# Substitutions in a minibinder against a Croceimicrobium ABM domain

The starting design was an 84-residue minibinder modelled against an ABM domain-containing protein from Croceimicrobium.

Target sequence: MSTKKLCLELVSCRFRDEVNAEQAQKALAQLNDFLKAQKGYRNRTYTEMEHPVYLDLVWWDSLDDAKEASERAMQSELCKEVFALMDLPNVAMEHYELVSDPH

Starting design: MKKKVFAFKAKNVETGKQYLQILEIDENGKDKRLYIVEVPKDYDISKLKDGEEYDYDQLEKDGVIKDPIEVDLTDEQFEKLLNQ

Backbone model:
Amino acid sequence: MSTKKLCLELVSCRFRDEVNAEQAQKALAQLNDFLKAQKGYRNRTYTEMEHPVYLDLVWWDSLDDAKEASERAMQSELCKEVFALMDLPNVAMEHYELVSDPH
Amino acid sequence: MKKKVFAFKAKNVETGKQYLQILEIDENGKDKRLYIVEVPKDYDISKLKDGEEYDYDQLEKDGVIKDPIEVDLTDEQFEKLLNQ
């Protein structure tokens, strides 16, 4: 029986000053179709912390799936449009792996 | 209102630090939330079993829950995470 390695990808992102809250929410929503199509995608939720700072949480079947999706996102025209609205030096990405309980 | 939570043990890949993913449903079954919290270095998380029910206020009183990242969940998101 394989050990569960479900991965949470947590992105803390800051949008550029000219982006308002409605635009930020719309930009994050535009990533849904891309993310849903990626291998290993499980679940996603995103929320405003305090505009212009947002959290985007994505669960993946594995860390490898998350990293491969990130690589494809860097080449996606749709994702690039979203990234262009962000203050990239103030974007951080972290990964959490579940620690499986032994039998 | 009392908060019913389910806890799942996790590790931050970049730092190696221990975390909990905590799923909460209020007493009315209406609001569902996720908390992500770093486990204090001196807390023995082996007392926690993944997916079992705990009292949020007791965990907070024990010092487990400090400065959590908090995110609201839809019912679908909550069920998917609870059954992970």
């Amino acid at each position: 029986m394989s050990t569960k390695k479900l991965c949470l990808e947590l992105v803390s992102c800051r949008f550029r000053d000219e982006v308002n809250a409605e635009q930020a929410q719309k930009a994050l929503a535009q990533l849904n179709d891309f993310l849903k199509a990626q291998k290993g995608y499980r679940n996603r939720t995103y929320t405003e912390m305090e505009h212009p700072v947002y959290l985007d949480l994505v669960w993946w079947d594995s860390l490898d799936d998350a990293k491969e999706a990130s690589e494809r996102a860097m080449q996606s025209e749709l994702c690039k449009e979203v990234f262009a609205l962000m203050d990239l030096p103030n974007v951080a990405m972290e990964h959490y792996e579940l620690v499986s309980d032994p039998h | 209102m009392k908060k019913k939570v389910f806890a799942f043990k996790a590790k931050n890949v970049e730092t190696g630090k221990q975390y909990l993913q905590i799923l909460e449903i209020d007493e009315n079954g209406k609001d569902k939330r996720l908390y992500i919290v770093e486990v204090p270095k001196d807390y023995d998380i082996s007392k926690l079993k993944d997916g079992e029910e705990y009292d949020y206020d007791q965990l907070e009183k024990d010092g487990v829950i400090k400065d959590p990242i908090e995110v609201d969940l839809t019912d679908e998101q909550f069920e998917k995470l609870l059954n992970q």

The binder's first strand and the following loop ran along the target's last strand and tail, with backbone hydrogen bonds to target His95, Glu97 and Val99. Other binder strands lay against the target's sheet, and the second helix reached target Asn43 and Trp59. All structures and outcomes here were computed, with no experimental confirmation.

## Q84I

The binder bearing Q84I was predicted to stick to the target less well than the starting design. Like Gln84, isoleucine rested against target Leu6 and Leu98, but a backbone hydrogen bond to target Lys4 disappeared. The greasier side chain apparently added nothing to compensate.

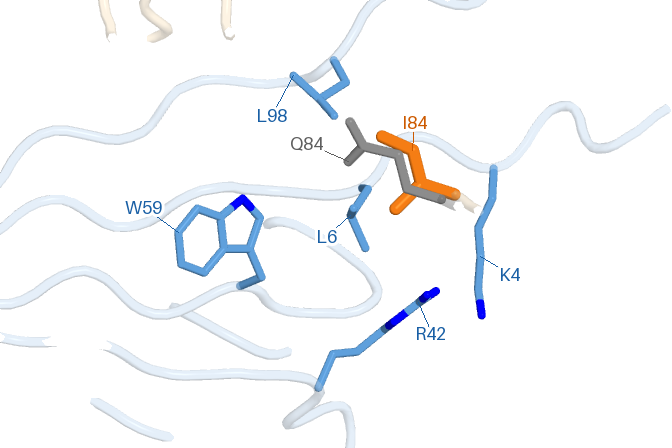
Q84I near target Lys4, Leu6 and Leu98, with the old side chain gray, the new one orange and target residues blue. The close-ups each come from a single predicted structure, whose polar contacts are dashed; only those that persist from model to model count as bonds in the text.

## N12T/Q21L

Judged against the working design, still the starting sequence, N12T/Q21L greatly diminished predicted binding. Binder Asn12 and Gln21 had hydrogen-bonded to target Glu94 and Trp59, respectively. Both bonds vanished, as did binder Ile36's contact with target Leu8. Leu21 packed against target Trp59 and Leu98, but that nonpolar contact seemingly could not offset the losses.

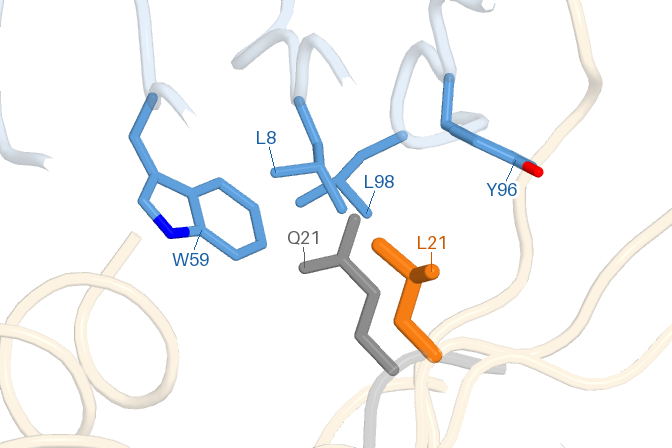
Q21L beside target Leu8, Trp59, Tyr96 and Leu98.

## N12T/E14F/Q21D

Carrying N12T/E14F/Q21D, the binder was expected to be far weaker than the working design. It could not be placed reliably on the target. The original residues had hydrogen-bonded to target Glu94, His95 and Trp59, so several polar links were disturbed at once, and no single substitution could be blamed.

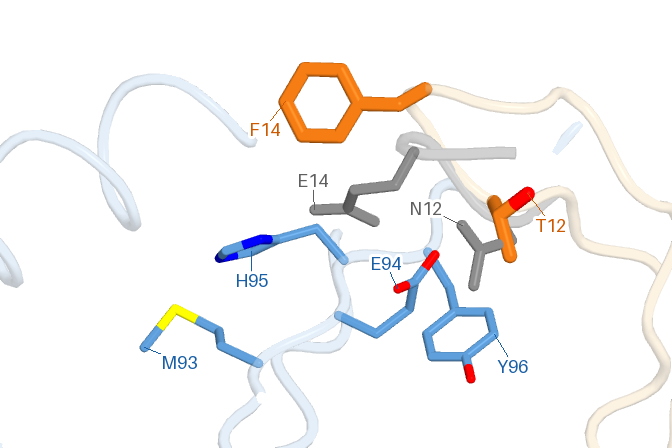
N12T and E14F beside target Met93, Glu94, His95 and Tyr96.

## N12D/Q77E

The N12D/Q77E binder was modelled to bind much more weakly than the working design. Asp12 put a negative charge beside target Glu94 where there had been a hydrogen bond, probably causing repulsion. On the binder's helix, Glu77 bonded to target Thr45, giving up glutamine's contacts with Asn43 and the Arg44 backbone.

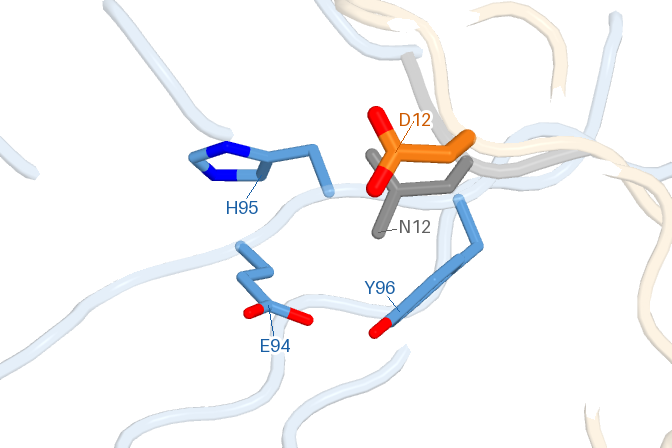
N12D beside target Glu94, His95 and Tyr96.

## F8H/Q21K

Between the working design and the F8H/Q21K variant, the predicted better binder was the working design, by far. The variant's placement was uncertain. Binder Phe8 had only grazed target Leu98, whereas Gln21 had bonded to target Trp59 among nonpolar side chains, plausibly a poor setting for lysine's charge.

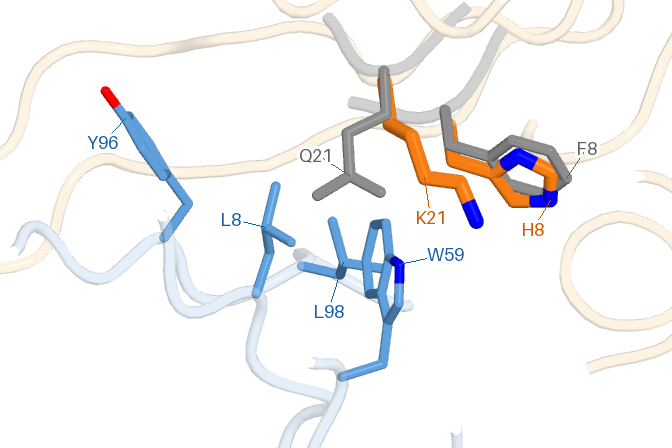
Q21K and F8H near target Leu8, Trp59, Tyr96 and Leu98.

## V71N/Q84E

With V71N/Q84E, predicted affinity fell sharply. Val71, on the binder's fifth strand, had covered target Thr47 and Leu57, but asparagine kept only Thr47. Glu84 left target Lys4, Leu6 and Leu98 and merely brushed Arg42. Both replacements were probably too polar for these leucine surfaces.

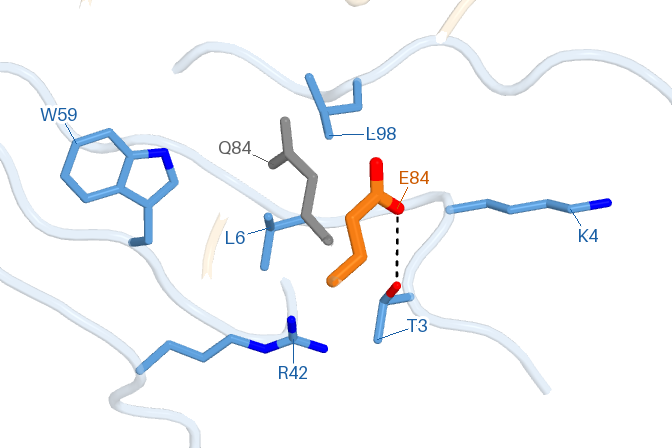
Q84E near target Lys4, Leu6, Arg42 and Leu98.

## K9I/Q77N/L81A

The binder bearing K9I/Q77N/L81A was predicted to hold the target far less well than the working design. Ile9 kept the backbone bond to target Val99 and packed against it, but lacked lysine's salt bridge with target Asp101. The shorter Asn77 and Ala81 no longer steadily reached target Asn43, Arg44 or Trp59. Any of these losses could have contributed.

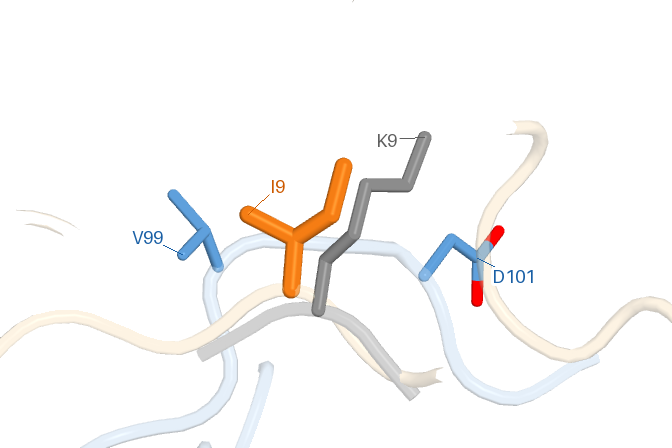
K9I beside target Val99 and Asp101.

## I69S

Judged against the working design, I69S greatly reduced computed binding. Ile69, on the binder's fifth strand, had only skimmed target Leu10 and Leu55, and serine made no lasting contact. So small a loss did not explain the result; isoleucine may also have supported the binder's own fold.

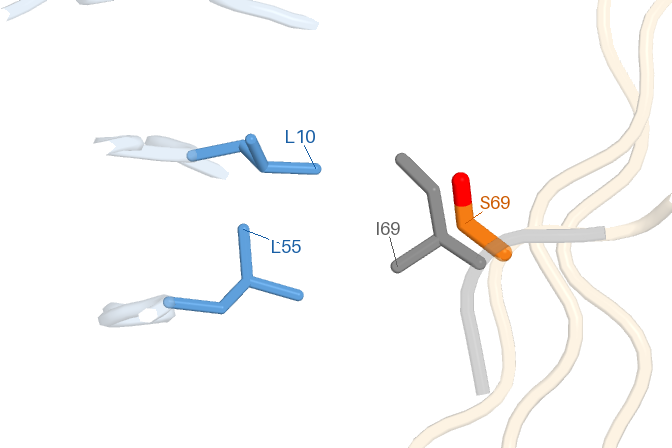
I69S near target Leu10 and Leu55.

## K9D/V13L/Q77M

Carrying K9D/V13L/Q77M, the binder was expected to be much weaker than the working design. No dependable binding position emerged. Asp9 would have faced target Asp101 with like charge, Leu13 might have crowded valine's spot by target Leu63, His95 and Glu97, and Met77 lacked glutamine's hydrogen-bonding amide. These possibilities could not be separated.

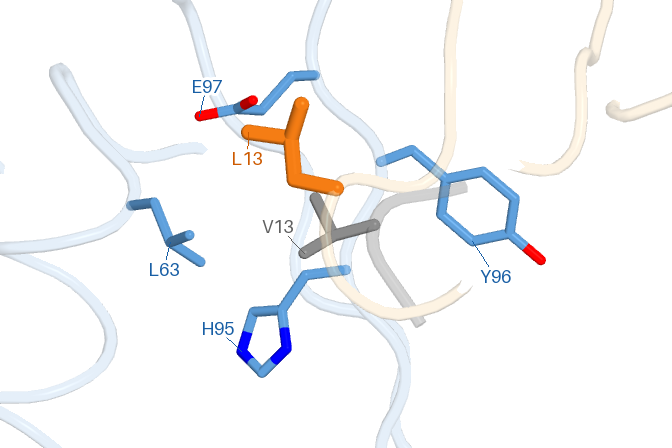
V13L, laid onto the earlier design's pose, beside target Leu63, His95, Tyr96 and Glu97.

## A10S/D50N

The A10S/D50N binder was modelled to bind more strongly, and it became the working design. Binder loop residue Asp50 had sat close to the equally negative target Asp101. Neutral Asn50 kept the backbone bond and packing there, and added a hydrogen bond to target Val99's backbone.

Ser10 only grazed the target's strand, where alanine had packed against Leu98. Binder Phe8, Gln21 and Lys49 gained contacts with target Leu98, Leu8 and Asp101, respectively. Relief of repulsion was a plausible cause, though neither substitution was tried alone.

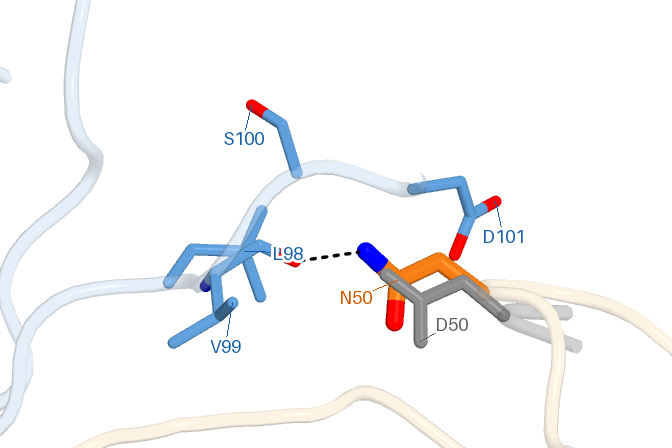
D50N beside target Leu98, Val99, Ser100 and Asp101.

## V13N

Between the V13N variant and the A10S/D50N working design, predicted binding strongly favored the latter. Asn13 hydrogen-bonded to target Glu97 but lost valine's packing and its backbone bond to target His95. Neighboring binder Asn12 and Glu14 also lost bonds, while binder Lys17 gained a salt bridge with target Glu94. The polar side chain seemed to pull the loop out of position.

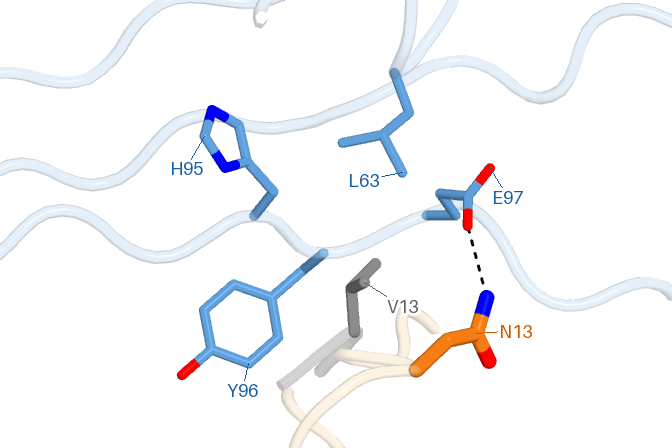
V13N beside target Leu63, His95, Tyr96 and Glu97.

## K49R

With K49R, predicted affinity held about steady, so the substitution was not kept. Arginine preserved this binder loop's positive charge and its packing against target Asp101. An extra hydrogen bond to target Pro102's backbone evidently counted for little.

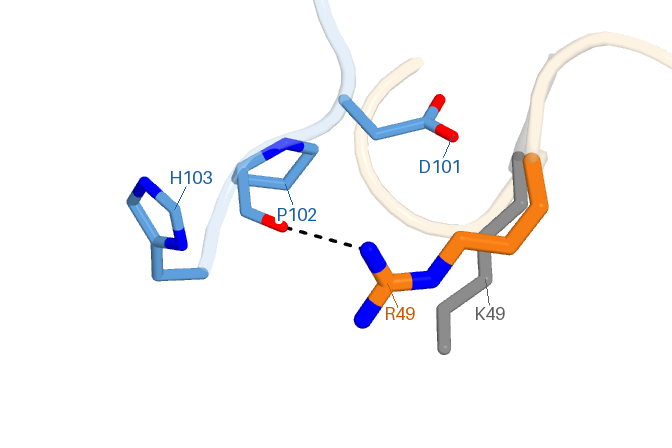
K49R beside target Asp101, Pro102 and His103.

## F8H

The binder bearing F8H was predicted to stick about as well as the working design, which stayed unchanged. Histidine made lighter contact with target Leu98 than phenylalanine, and binder Lys49 slipped off target Asp101. This tolerance suggested that Q21K had driven the earlier F8H/Q21K drop, although the background differed.

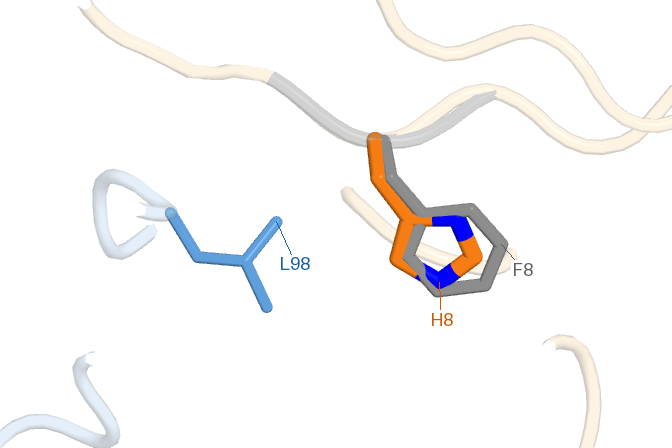
F8H beside target Leu98.

## K11E

Judged against the working design, K11E made no appreciable change to computed binding and was set aside. Both residues bonded to target Glu97 through the backbone, which probably explained why reversing the side chain's charge mattered so little.

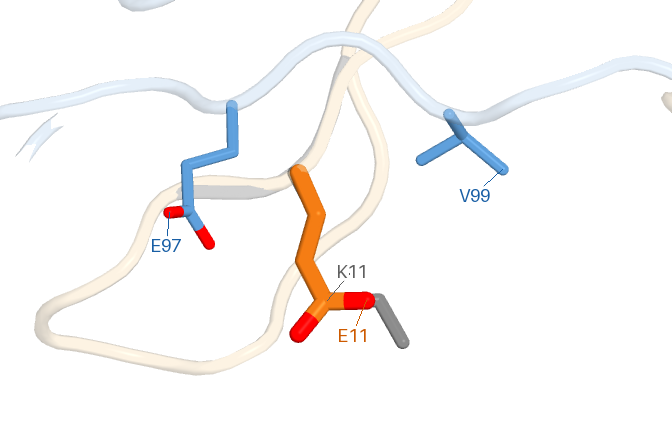
K11E beside target Glu97 and Val99.

## K80F

Carrying K80F, the binder was expected to be stronger than the working design, and replaced it. Lys80, on the binder's second helix, had packed only against target Asn43. The phenyl ring also reached target Leu6, Arg42 and Trp59, and binder Gln77 gained a hydrogen bond to Asn43.

Covering this partly nonpolar patch apparently outweighed the losses: binder Gln21 released target Leu8 and Trp59, and binder Val71 left target Thr45.

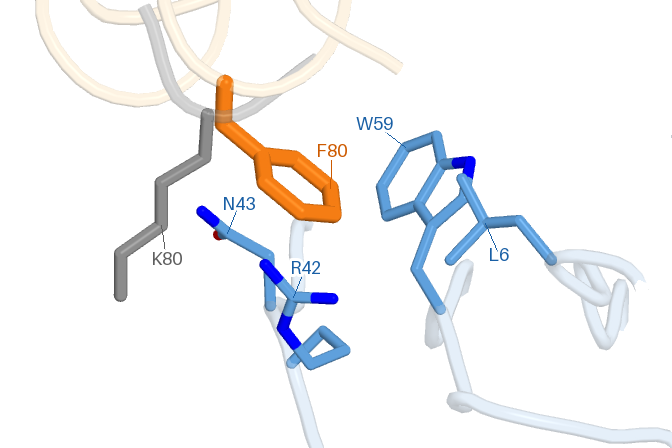
K80F beside target Leu6, Arg42, Asn43 and Trp59.

## S10I/N12K/V13A

The S10I/N12K/V13A binder was modelled to bind more strongly than the K80F working design, and all three substitutions were kept. Ile10 packed against target Tyr96, Glu97 and Leu98, which serine had only brushed. Lys12 replaced a hydrogen bond to target Glu94 with a salt bridge, complementing the charge that Asp12 had presumably repelled.

Ala13 gave up contact with target Leu63 and Glu97 but, unlike Asn13, retained the backbone bond to His95. Binder Gln21 regained its bond to target Trp59. The credit belonged to the combination.

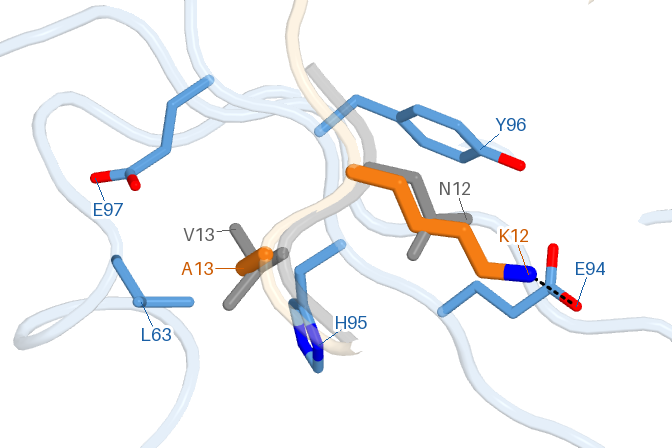
V13A and N12K beside target Leu63, Glu94, His95, Tyr96 and Glu97.

## The final design

The best design overall carried A10I/N12K/V13A/D50N/K80F. It had a confidently modelled interface and was predicted to bind far better than the start.

Final design: MKKKVFAFKIKKAETGKQYLQILEIDENGKDKRLYIVEVPKDYDISKLKNGEEYDYDQLEKDGVIKDPIEVDLTDEQFEFLLNQ

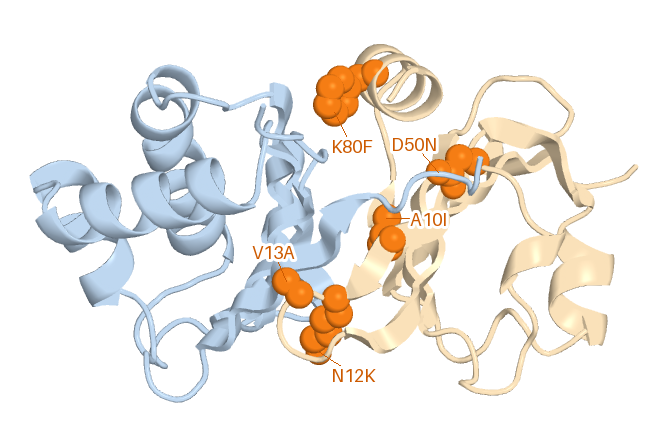
The final complex, with the target pale blue, the binder pale orange and side chains that differ from the start as orange spheres.

## What this target wants

The predictions favored a binder that paired its backbone with target His95, Glu97 and Val99 and respected the nearby acids. That meant lysines at binder positions 9 and 12, facing target Asp101 and Glu94, and a neutral amide at 50. Designs with aspartate at 9 or 12 fared badly, though always alongside other changes. Position 13 appeared to suit a small nonpolar residue, and asparagine was disfavored there.

The favored nonpolar contacts were binder Ile10 along target Tyr96 and Leu98, Phe80 and Leu81 against target Trp59, and Val71 on target Leu57. The predictions also supported keeping binder Ile69 and the glutamines at 21, 77 and 84, while positions 8, 11 and 49 tolerated the replacements tried. They argued against shortening the helix's contact residues or putting polar groups against the target's leucines.